A minibinder against an acetyltransferase

Let's begin with the surface the binder covers. On this acetyltransferase it is a stretch of strands and neighbouring loops, where aliphatic and aromatic side chains lie among charged ones. Our 64-residue minibinder meets it mainly with three strands of its own.

The target sequence: MSRPGAELRAVDEQIIAHVVANVREADRLEFEAIRGADVEQELRYAVEQSEEAFVLVSRGEPVVIFGCIRYDDRIGVPWMISTHAVTRHRAVFLQECRDQIERMRKRYAALINYTDARYEQALRWMQWLGFDMLDAVEYGVNGELFHPFTMRGELWAQH

The starting binder: MPGEKIVVIELNVEGLSEEGKKEKVEKALEETREENKKKYEILGHQFYNDEPAVLLVILLKKKQ

This is the structural model for those sequences.
């Protein structure tokens, strides 16, 4: 569901370049901690593995890329990467997070991923969105701590 | 995601007490640990009640 002055677009090469150039430091650290590859390499991997990925553009500014990897028929792996523009577009960003989470919940039995324990703002966003946050674990390639997060999807309830 | 594994198990808990449910979840976790121990360690788990089932989600990471 879009908002006035905001839209979702497909992710293309120009969007990837823009997001990499404008990525928030916390997002960069999170993406790079997973496998030790740079943020561009990790972003391209995430987009490539996703069934769909979208960029939220608000008043002409790319704010965030959302995606979801289909782990299997029952499990979706949501992810996002934000730019510095997110601070100027907070309301539309948060509403779009909710809309995307609700769409993903309809497609899967559970949503599961990990967030960098250093990224305090993302932890607050995940809690606000209703994710169950688990204790931090050494998930990153160099032992960096991440909190697994989970949410029950709607397909799970249908069985 | 390379190096990660997610296991989802449905456990029939019909008629079980809360203690019986806990025992069944613990048994499923132990069996998962044993089946995967050569390559994986369990990072955590979550479960959801959906009577007469419990849906157990187990997160594993490949050992380095």
């Amino acid at each position: 569901m879009s908002r006035p002055g905001a839209e979702l677009r497909a992710v293309d090469e120009q969007i990837i370049a823009h997001v990499v150039a404008n990525v928030r430091e916390a997002d960069r650290l999170e993406f790079e901690a997973i496998r030790g590859a740079d943020v561009e390499q990790e972003l391209r991997y995430a987009v490539e593995q996703s069934e769909e990925a979208f960029v939220l553009v608000s008043r002409g500014e790319p704010v965030v890329i959302f995606g979801c990897i289909r782990y299997d028929d029952r499990i979706g792996v949501p992810w996002m990467i934000s730019t510095h523009a997110v601070t100027r577009h907070r309301a539309v960003f948060l509403q779009e997070c909710r809309d995307q989470i609700e769409r993903m919940r309809k497609r899967y039995a559970a949503l599961i991923n990990y967030t960098d324990a250093r990224y305090e703002q993302a932890l607050r966003w995940m809690q606000w969105l209703g994710f169950d946050m688990l204790d931090a674990v050494e998930y990153g390639v160099n032992g960096e701590l991440f909190h697994p997060f989970t949410m029950r999807g709607e397909l799970w309830a249908q069985h | 995601m390379p190096g990660e594994k997610i296991v989802v198990i449905e456990l029939n808990v019909e008629g079980l007490s809360e203690e019986g449910k806990k025992e069944k979840v613990e048994k499923a976790l132990e069996e998962t640990r044993e089946e995967n121990k050569k390559k994986y360690e369990i990072l955590g788990h979550q479960f959801y009640n959906d009577e007469p089932a419990v849906l157990l989600v187990i997160l594993l990471k490949k050992k380095q």

All the structures and effects on binding come from a computer model and its assessment of the interface, not from measurement. Each variant is built on, and compared with, the best design so far, which I'll call the baseline.

1. We start with L55I, in the binder's third strand, where Leu55 rests against the target's Trp156. Predicted binding strength for this variant seems lower than for the baseline, so leucine stays. The model cannot place the variant reliably, which leaves no new contacts to inspect. Isoleucine is just as hydrophobic but branches closer to the backbone, so I suspect that shape matters beside this tryptophan.

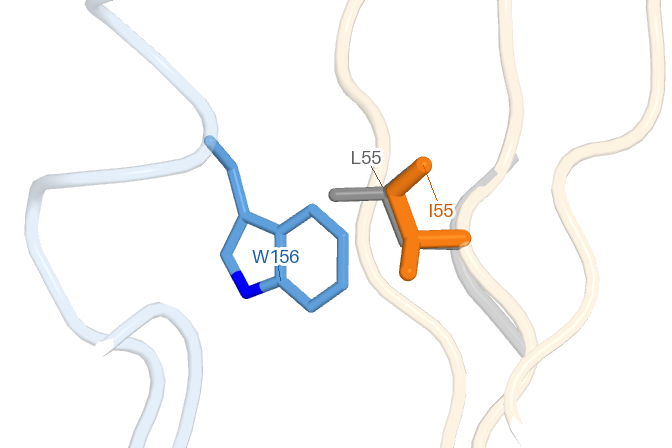
L55I beside the target's Trp156, with the old side chain in gray, the new one in orange and the target in blue. Dashes in these pictures mark polar contacts in a single prediction; a bond that most other predictions lack is treated as absent in the text.

2. Now take E10H with L59F. In the binder's first strand, Glu10 grazes the target's His159, while Leu59, in the third, sits against the target's Ile112 and Pro148. Binding after these changes is predicted to be weaker, and neither is kept. No trustworthy pose emerges. One change removes a negative charge and the other adds bulk, and this pair cannot tell us which is responsible.

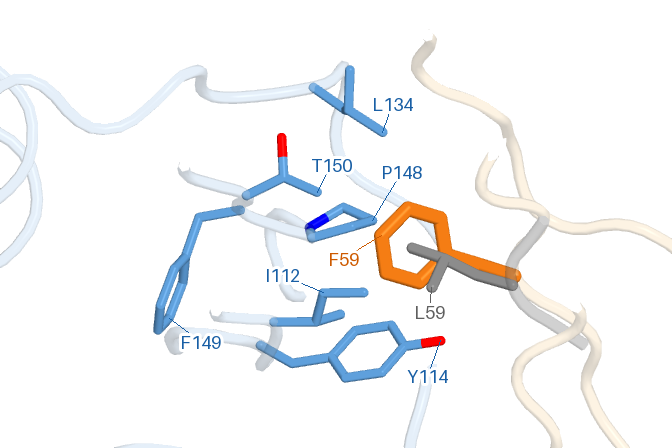
L59F among target residues including Ile112, Tyr114 and Pro148.

3. H45K and Q46I are neighbours in the binder's second strand. His45 brushes the target's Leu134, and Gln46 lightly touches Asp132, Leu134 and Thr150. Here's my read on the pair: probably no real difference in predicted affinity, so the baseline stands. Lys45 finds no lasting partner, while Ile46 settles against Leu134 and Thr150. Elsewhere the binder's Tyr48 picks up the target's Ala110 but loses its hydrogen bond to Asp132, and binder residues Ile6 and Lys61 also give up contacts. The gains and losses may simply cancel.

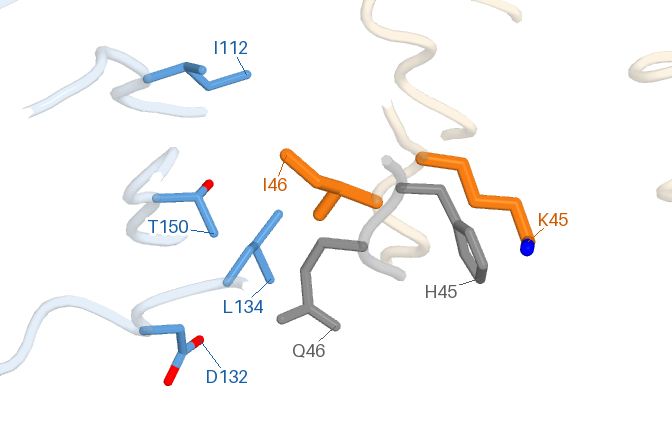
Q46I and H45K with the target's Ile112, Asp132, Leu134 and Thr150.

4. N49V also lies in the second strand, where Asn49 makes a backbone hydrogen bond to the target's Arg152. Benchmarked against the baseline, this variant ranks far higher for predicted binding, and we carry it forward. Yet Val49 hardly reaches Arg152. At the target's Arg74, the binder gains a salt bridge from Glu10 and loses packing from Val8. Valine suits strands and may steady this one, but the contacts alone don't explain so large a gain.

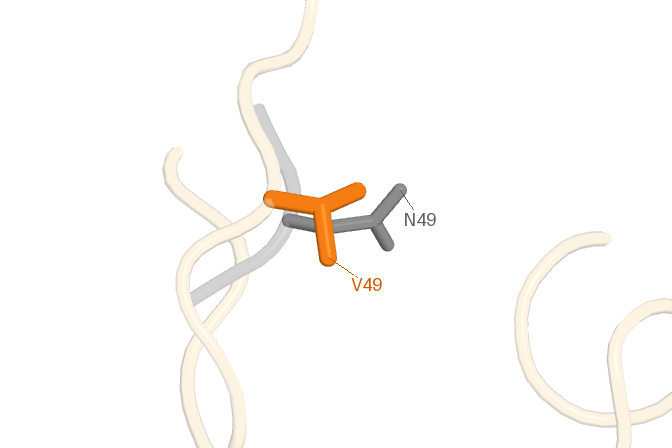
N49V, with no target residue near enough to be drawn.

5. Consider I6L with V57Y. The binder's Ile6, in the first strand, makes a backbone hydrogen bond to the target's Tyr71 and nestles among Tyr71, Ile75 and Ile112. Val57, in the third, meets that same Ile112. Modelled binding strength seems far lower than for the baseline, and both changes are dropped. The variant has no dependable placement. Perhaps tyrosine crowds this hydrophobic patch, or leucine fits it poorly; we can't separate the two.

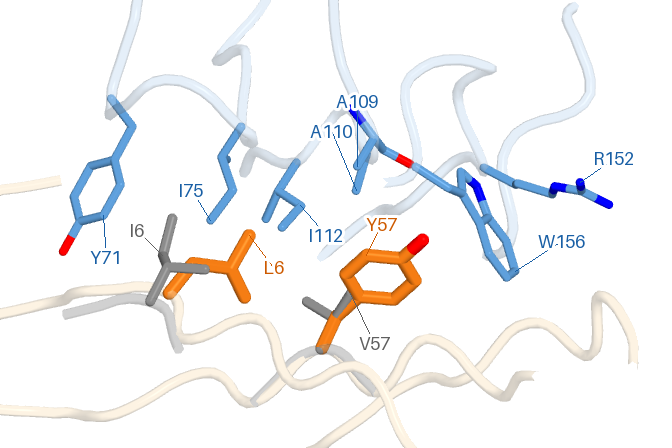
I6L and V57Y laid onto the earlier design's pose, near the target's Tyr71, Ile75, Ile112 and Trp156.

6. Here Q46I comes alone, replacing the glutamine that skims the target's Asp132, Leu134 and Thr150. Computed binding after this change is far weaker, so Gln46 remains. Ile46 presses on those same residues, and the binder's Tyr48 adds a hydrogen bond to the backbone of the target's Arg152. More contact, then, need not mean a better design. A nonpolar group against Asp132 could be costly, but this change was tolerated alongside H45K before Val49 arrived, so its surroundings seem to matter.

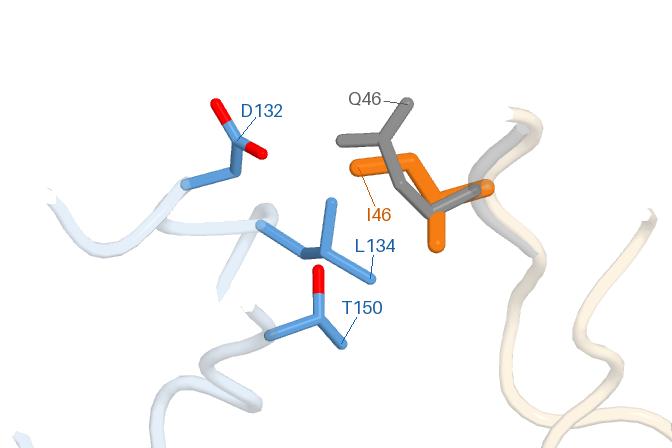
Q46I facing the target's Asp132, Leu134 and Thr150.

7. With L59E we return to the binder leucine that lies against the target's Ile112 and Pro148. My read is a probable large loss in predicted affinity, and we keep leucine. The model settles on no convincing pose. The likely reason is that a carboxylate gives up water to enter this nonpolar patch and gets little in return.

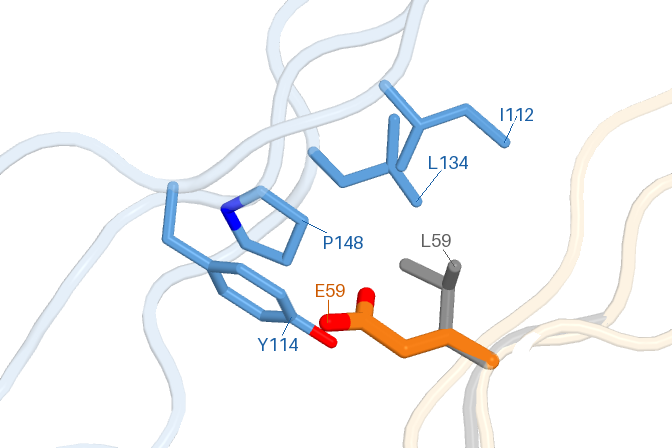
L59E laid onto the earlier design's pose, with the target's Ile112, Tyr114, Leu134 and Pro148.

8. Next, E10I comes with Q46V. The binder's Glu10 now has its salt bridge to the target's Arg74, leans on Trp156 and hydrogen-bonds to the backbone of Ala157. Gln46 still skims the patch around the target's Thr150. Set against the baseline, the variant ranks lower for predicted binding and is put aside. Ile10 and the binder's Val8 both touch Arg74, and Val46 rests on Thr150. Each change trades a polar side chain for a nonpolar one, and either could account for the loss.

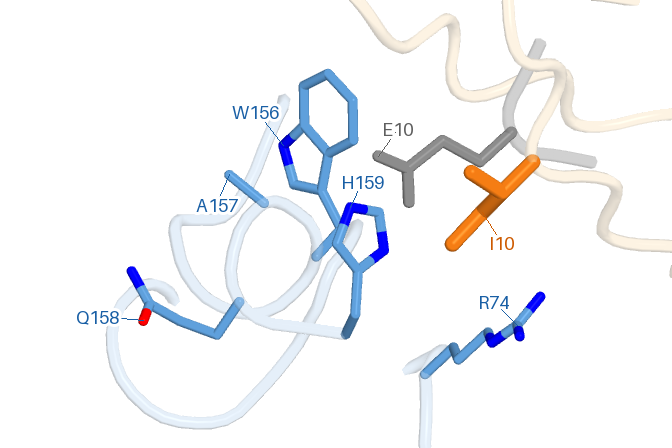
E10I with target residues including Arg74, Trp156 and Ala157.

9. E10Y changes only that glutamate, with its links to the target's Arg74, Trp156 and Ala157. Predicted binding strength seems level with the baseline, which we retain. Tyr10 keeps the Trp156 contact without the polar links, while the binder's Val8 gains packing and a backbone hydrogen bond with Arg74. So the salt bridge looks dispensable, perhaps because these contacts compensate.

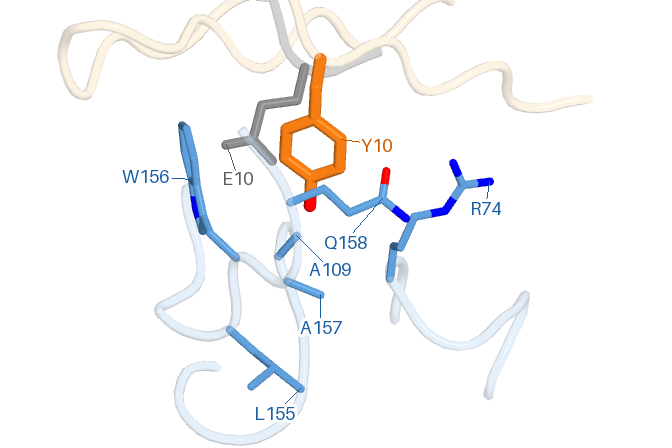
E10Y near the target's Arg74, Trp156, Ala157 and Gln158.

10. Now L59F appears alone, at the leucine touching the target's Ile112 and Pro148. Binding afterwards is expected to be about the same, and Leu59 stays. The ring keeps those partners and also reaches Tyr114, Leu134 and Thr150, but the binder's Val57 lets go of the target's Ile112, and its Pro2 of Arg35. That looks like an even trade. It casts suspicion on E10H in the second variant, although the baseline was different there.

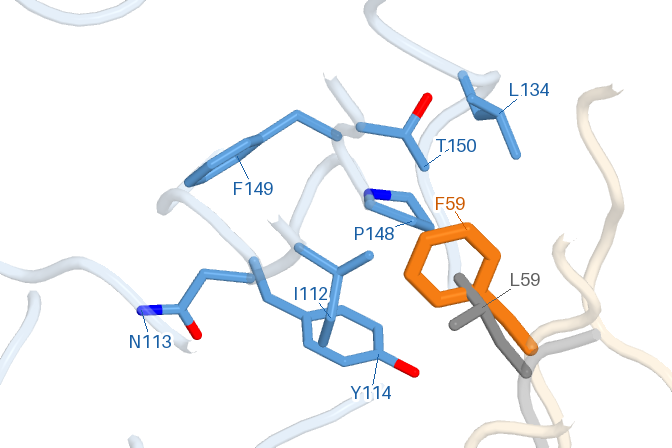
L59F surrounded by the target's Ile112, Tyr114, Leu134, Pro148 and Thr150.

11. Take K5E with A53M. In the binder's first strand, Lys5 just reaches the target's Tyr71; in the third, Ala53 lies against the target's Trp156. I read this as probably no real difference in modelled affinity, and neither change goes forward. Glu5 hydrogen-bonds to Tyr71, whereas Met53, despite its length, only grazes Trp156. The effects may offset each other, or both may be small.

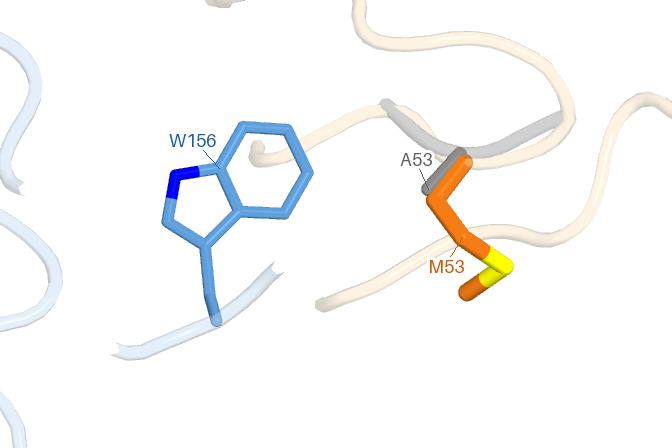
A53M beside the target's Trp156.

12. V8S is in the binder's first strand, where Val8 contacts the target's Ile75. Compared with the baseline, this variant ranks higher for predicted binding and takes its place. Ser8 keeps Ile75, lies against Arg74 and makes a backbone hydrogen bond to that arginine. A small polar side chain may sit more comfortably beside this charged loop residue. The backbone bond is unlikely to be the whole story, since it also appears with E10Y, without a gain.

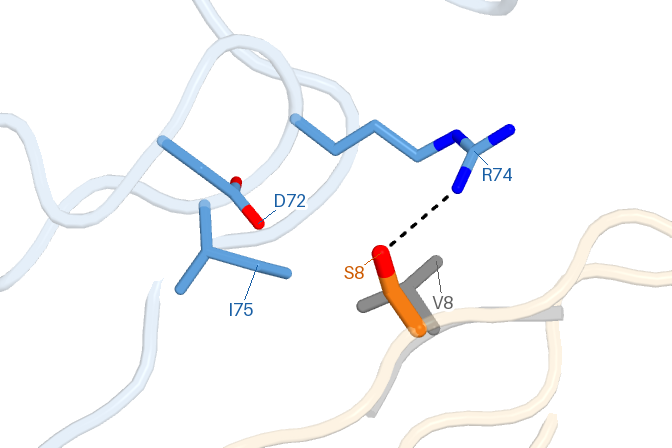
V8S with the target's Asp72, Arg74 and Ile75.

13. Then we have Q46T with K61W. The binder's Gln46 currently rests on the target's Thr150, and Lys61, in the third strand, hydrogen-bonds to the backbone of the target's Glu138. Computed binding strength seems lower than for the baseline, so both are left behind. Thr46 still meets Thr150, while Trp61 exchanges the hydrogen bond for contact with Tyr139 and Gly140. The cost could lie in tryptophan's bulk or in another branched residue at position 46.

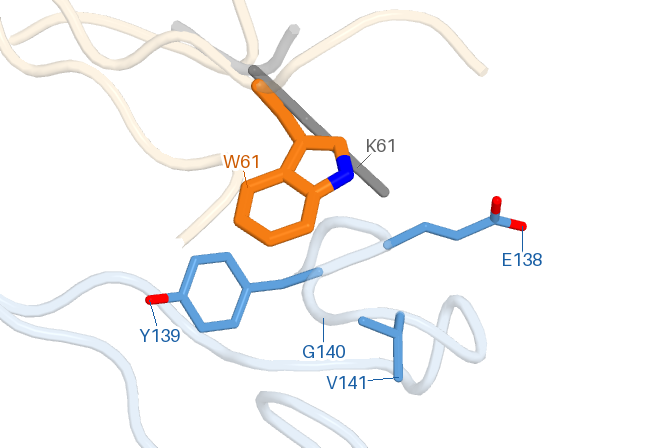
K61W alongside the target's Glu138, Tyr139, Gly140 and Val141.

14. E4H is paired with L43V. The binder's Glu4, in the first strand, touches and hydrogen-bonds to the target's Tyr139; Leu43, in the second, lies against the target's Tyr114 and Val137. Binding after these changes is predicted to be stronger, and both join the baseline. His4 meets Tyr114 and Tyr139 and bonds to the backbone of Glu138, while Val43 keeps only Val137. The binder's Met1 also gains both tyrosines, though its Leu59 loses Ile112 and its Lys61 now touches Glu138 without the hydrogen bond. A shorter residue at 43 may make room for histidine and methionine among the rings, but neither change can take the credit alone.

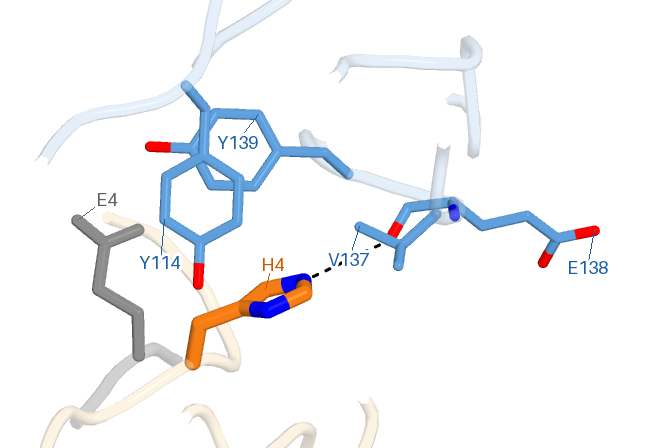
E4H among the target's Tyr114, Val137, Glu138 and Tyr139.

15. K61R keeps the positive charge where the binder's lysine rests on the target's Glu138. My read here is probably no real shift in predicted affinity, so lysine remains. Arg61 restores the hydrogen bond to the Glu138 backbone. That bond apparently adds little, perhaps because water competes for it.

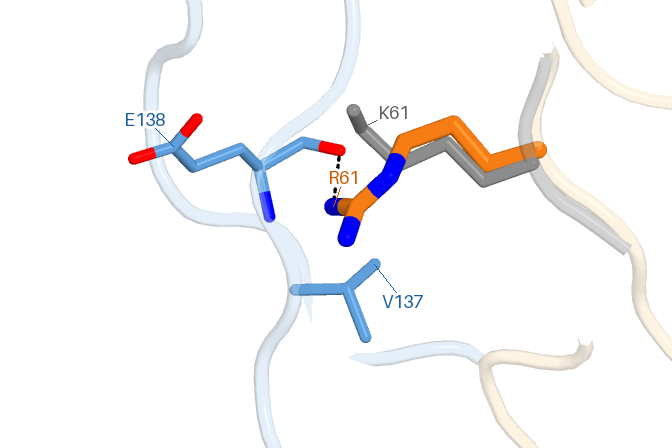
K61R next to the target's Val137 and Glu138.

16. Consider G3N with H45Y. Gly3, in the binder's opening loop, has no regular partner, and His45 only brushes the target's Leu134. Benchmarked against the baseline, the variant ranks about equally for predicted binding, and neither change is adopted. Asn3 finds no partner either, and Tyr45 is just as marginal, although the binder's Pro2 gains the target's Gly140 and its Met1 loses Tyr71. Both changed positions probably lie too far out to matter much.

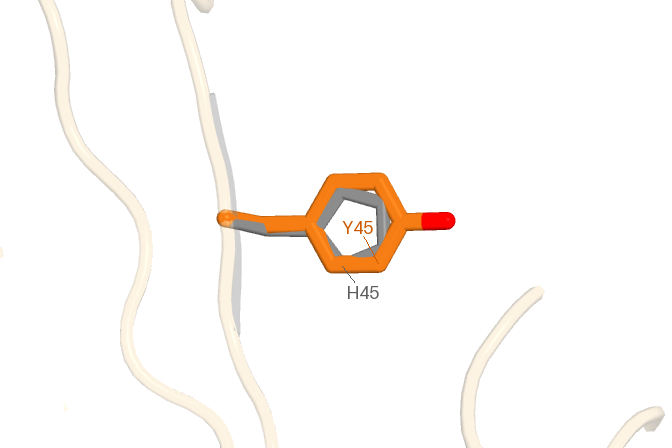
H45Y, with no target residue close enough to be shown.

The best design overall is the fourteenth variant, carrying E4H, V8S, L43V and N49V. It ranks far above the start for predicted binding, and its interface is modelled with confidence.

Its sequence: MPGHKIVSIELNVEGLSEEGKKEKVEKALEETREENKKKYEIVGHQFYVDEPAVLLVILLKKKQ

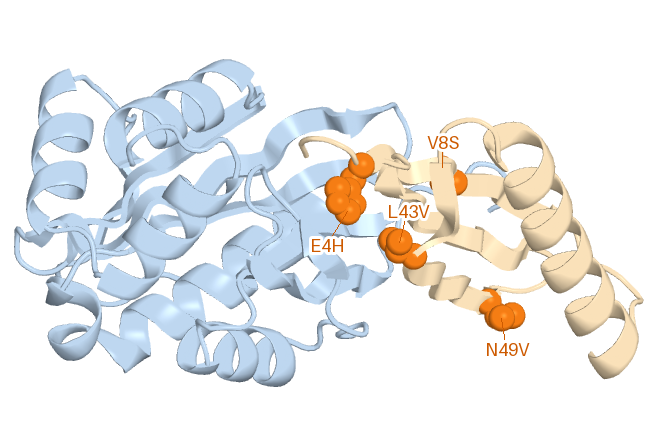
The whole final complex, with the target in pale blue, the binder in pale orange and the side chains that differ from the start as orange spheres.

So what does this target want? The predictions favor aliphatic side chains on its nonpolar patches: the binder's Ile6 and Val57 around the target's Ile112, Leu55 against Trp156, and leucine or phenylalanine at 59 by Pro148. Polar contacts accompany them, with the binder's Tyr48 hydrogen-bonding to the target's Asp132 and Thr150 and its Asp50 pairing with Arg152, though no variant tests those two positions. The predictions also favor a small polar serine at binder position 8, a strand-friendly valine at 49, and histidine at 4 together with valine at 43, near the target's Tyr114 and Tyr139. Position 10 accepts glutamate or tyrosine, and 61 lysine or arginine.

They argue against a negative charge at binder position 59, isoleucine at 55, and leucine at 6 combined with tyrosine at 57. They also favor keeping Gln46, since no variant with a side chain branched near the backbone there comes out ahead, even when it touches the target more closely.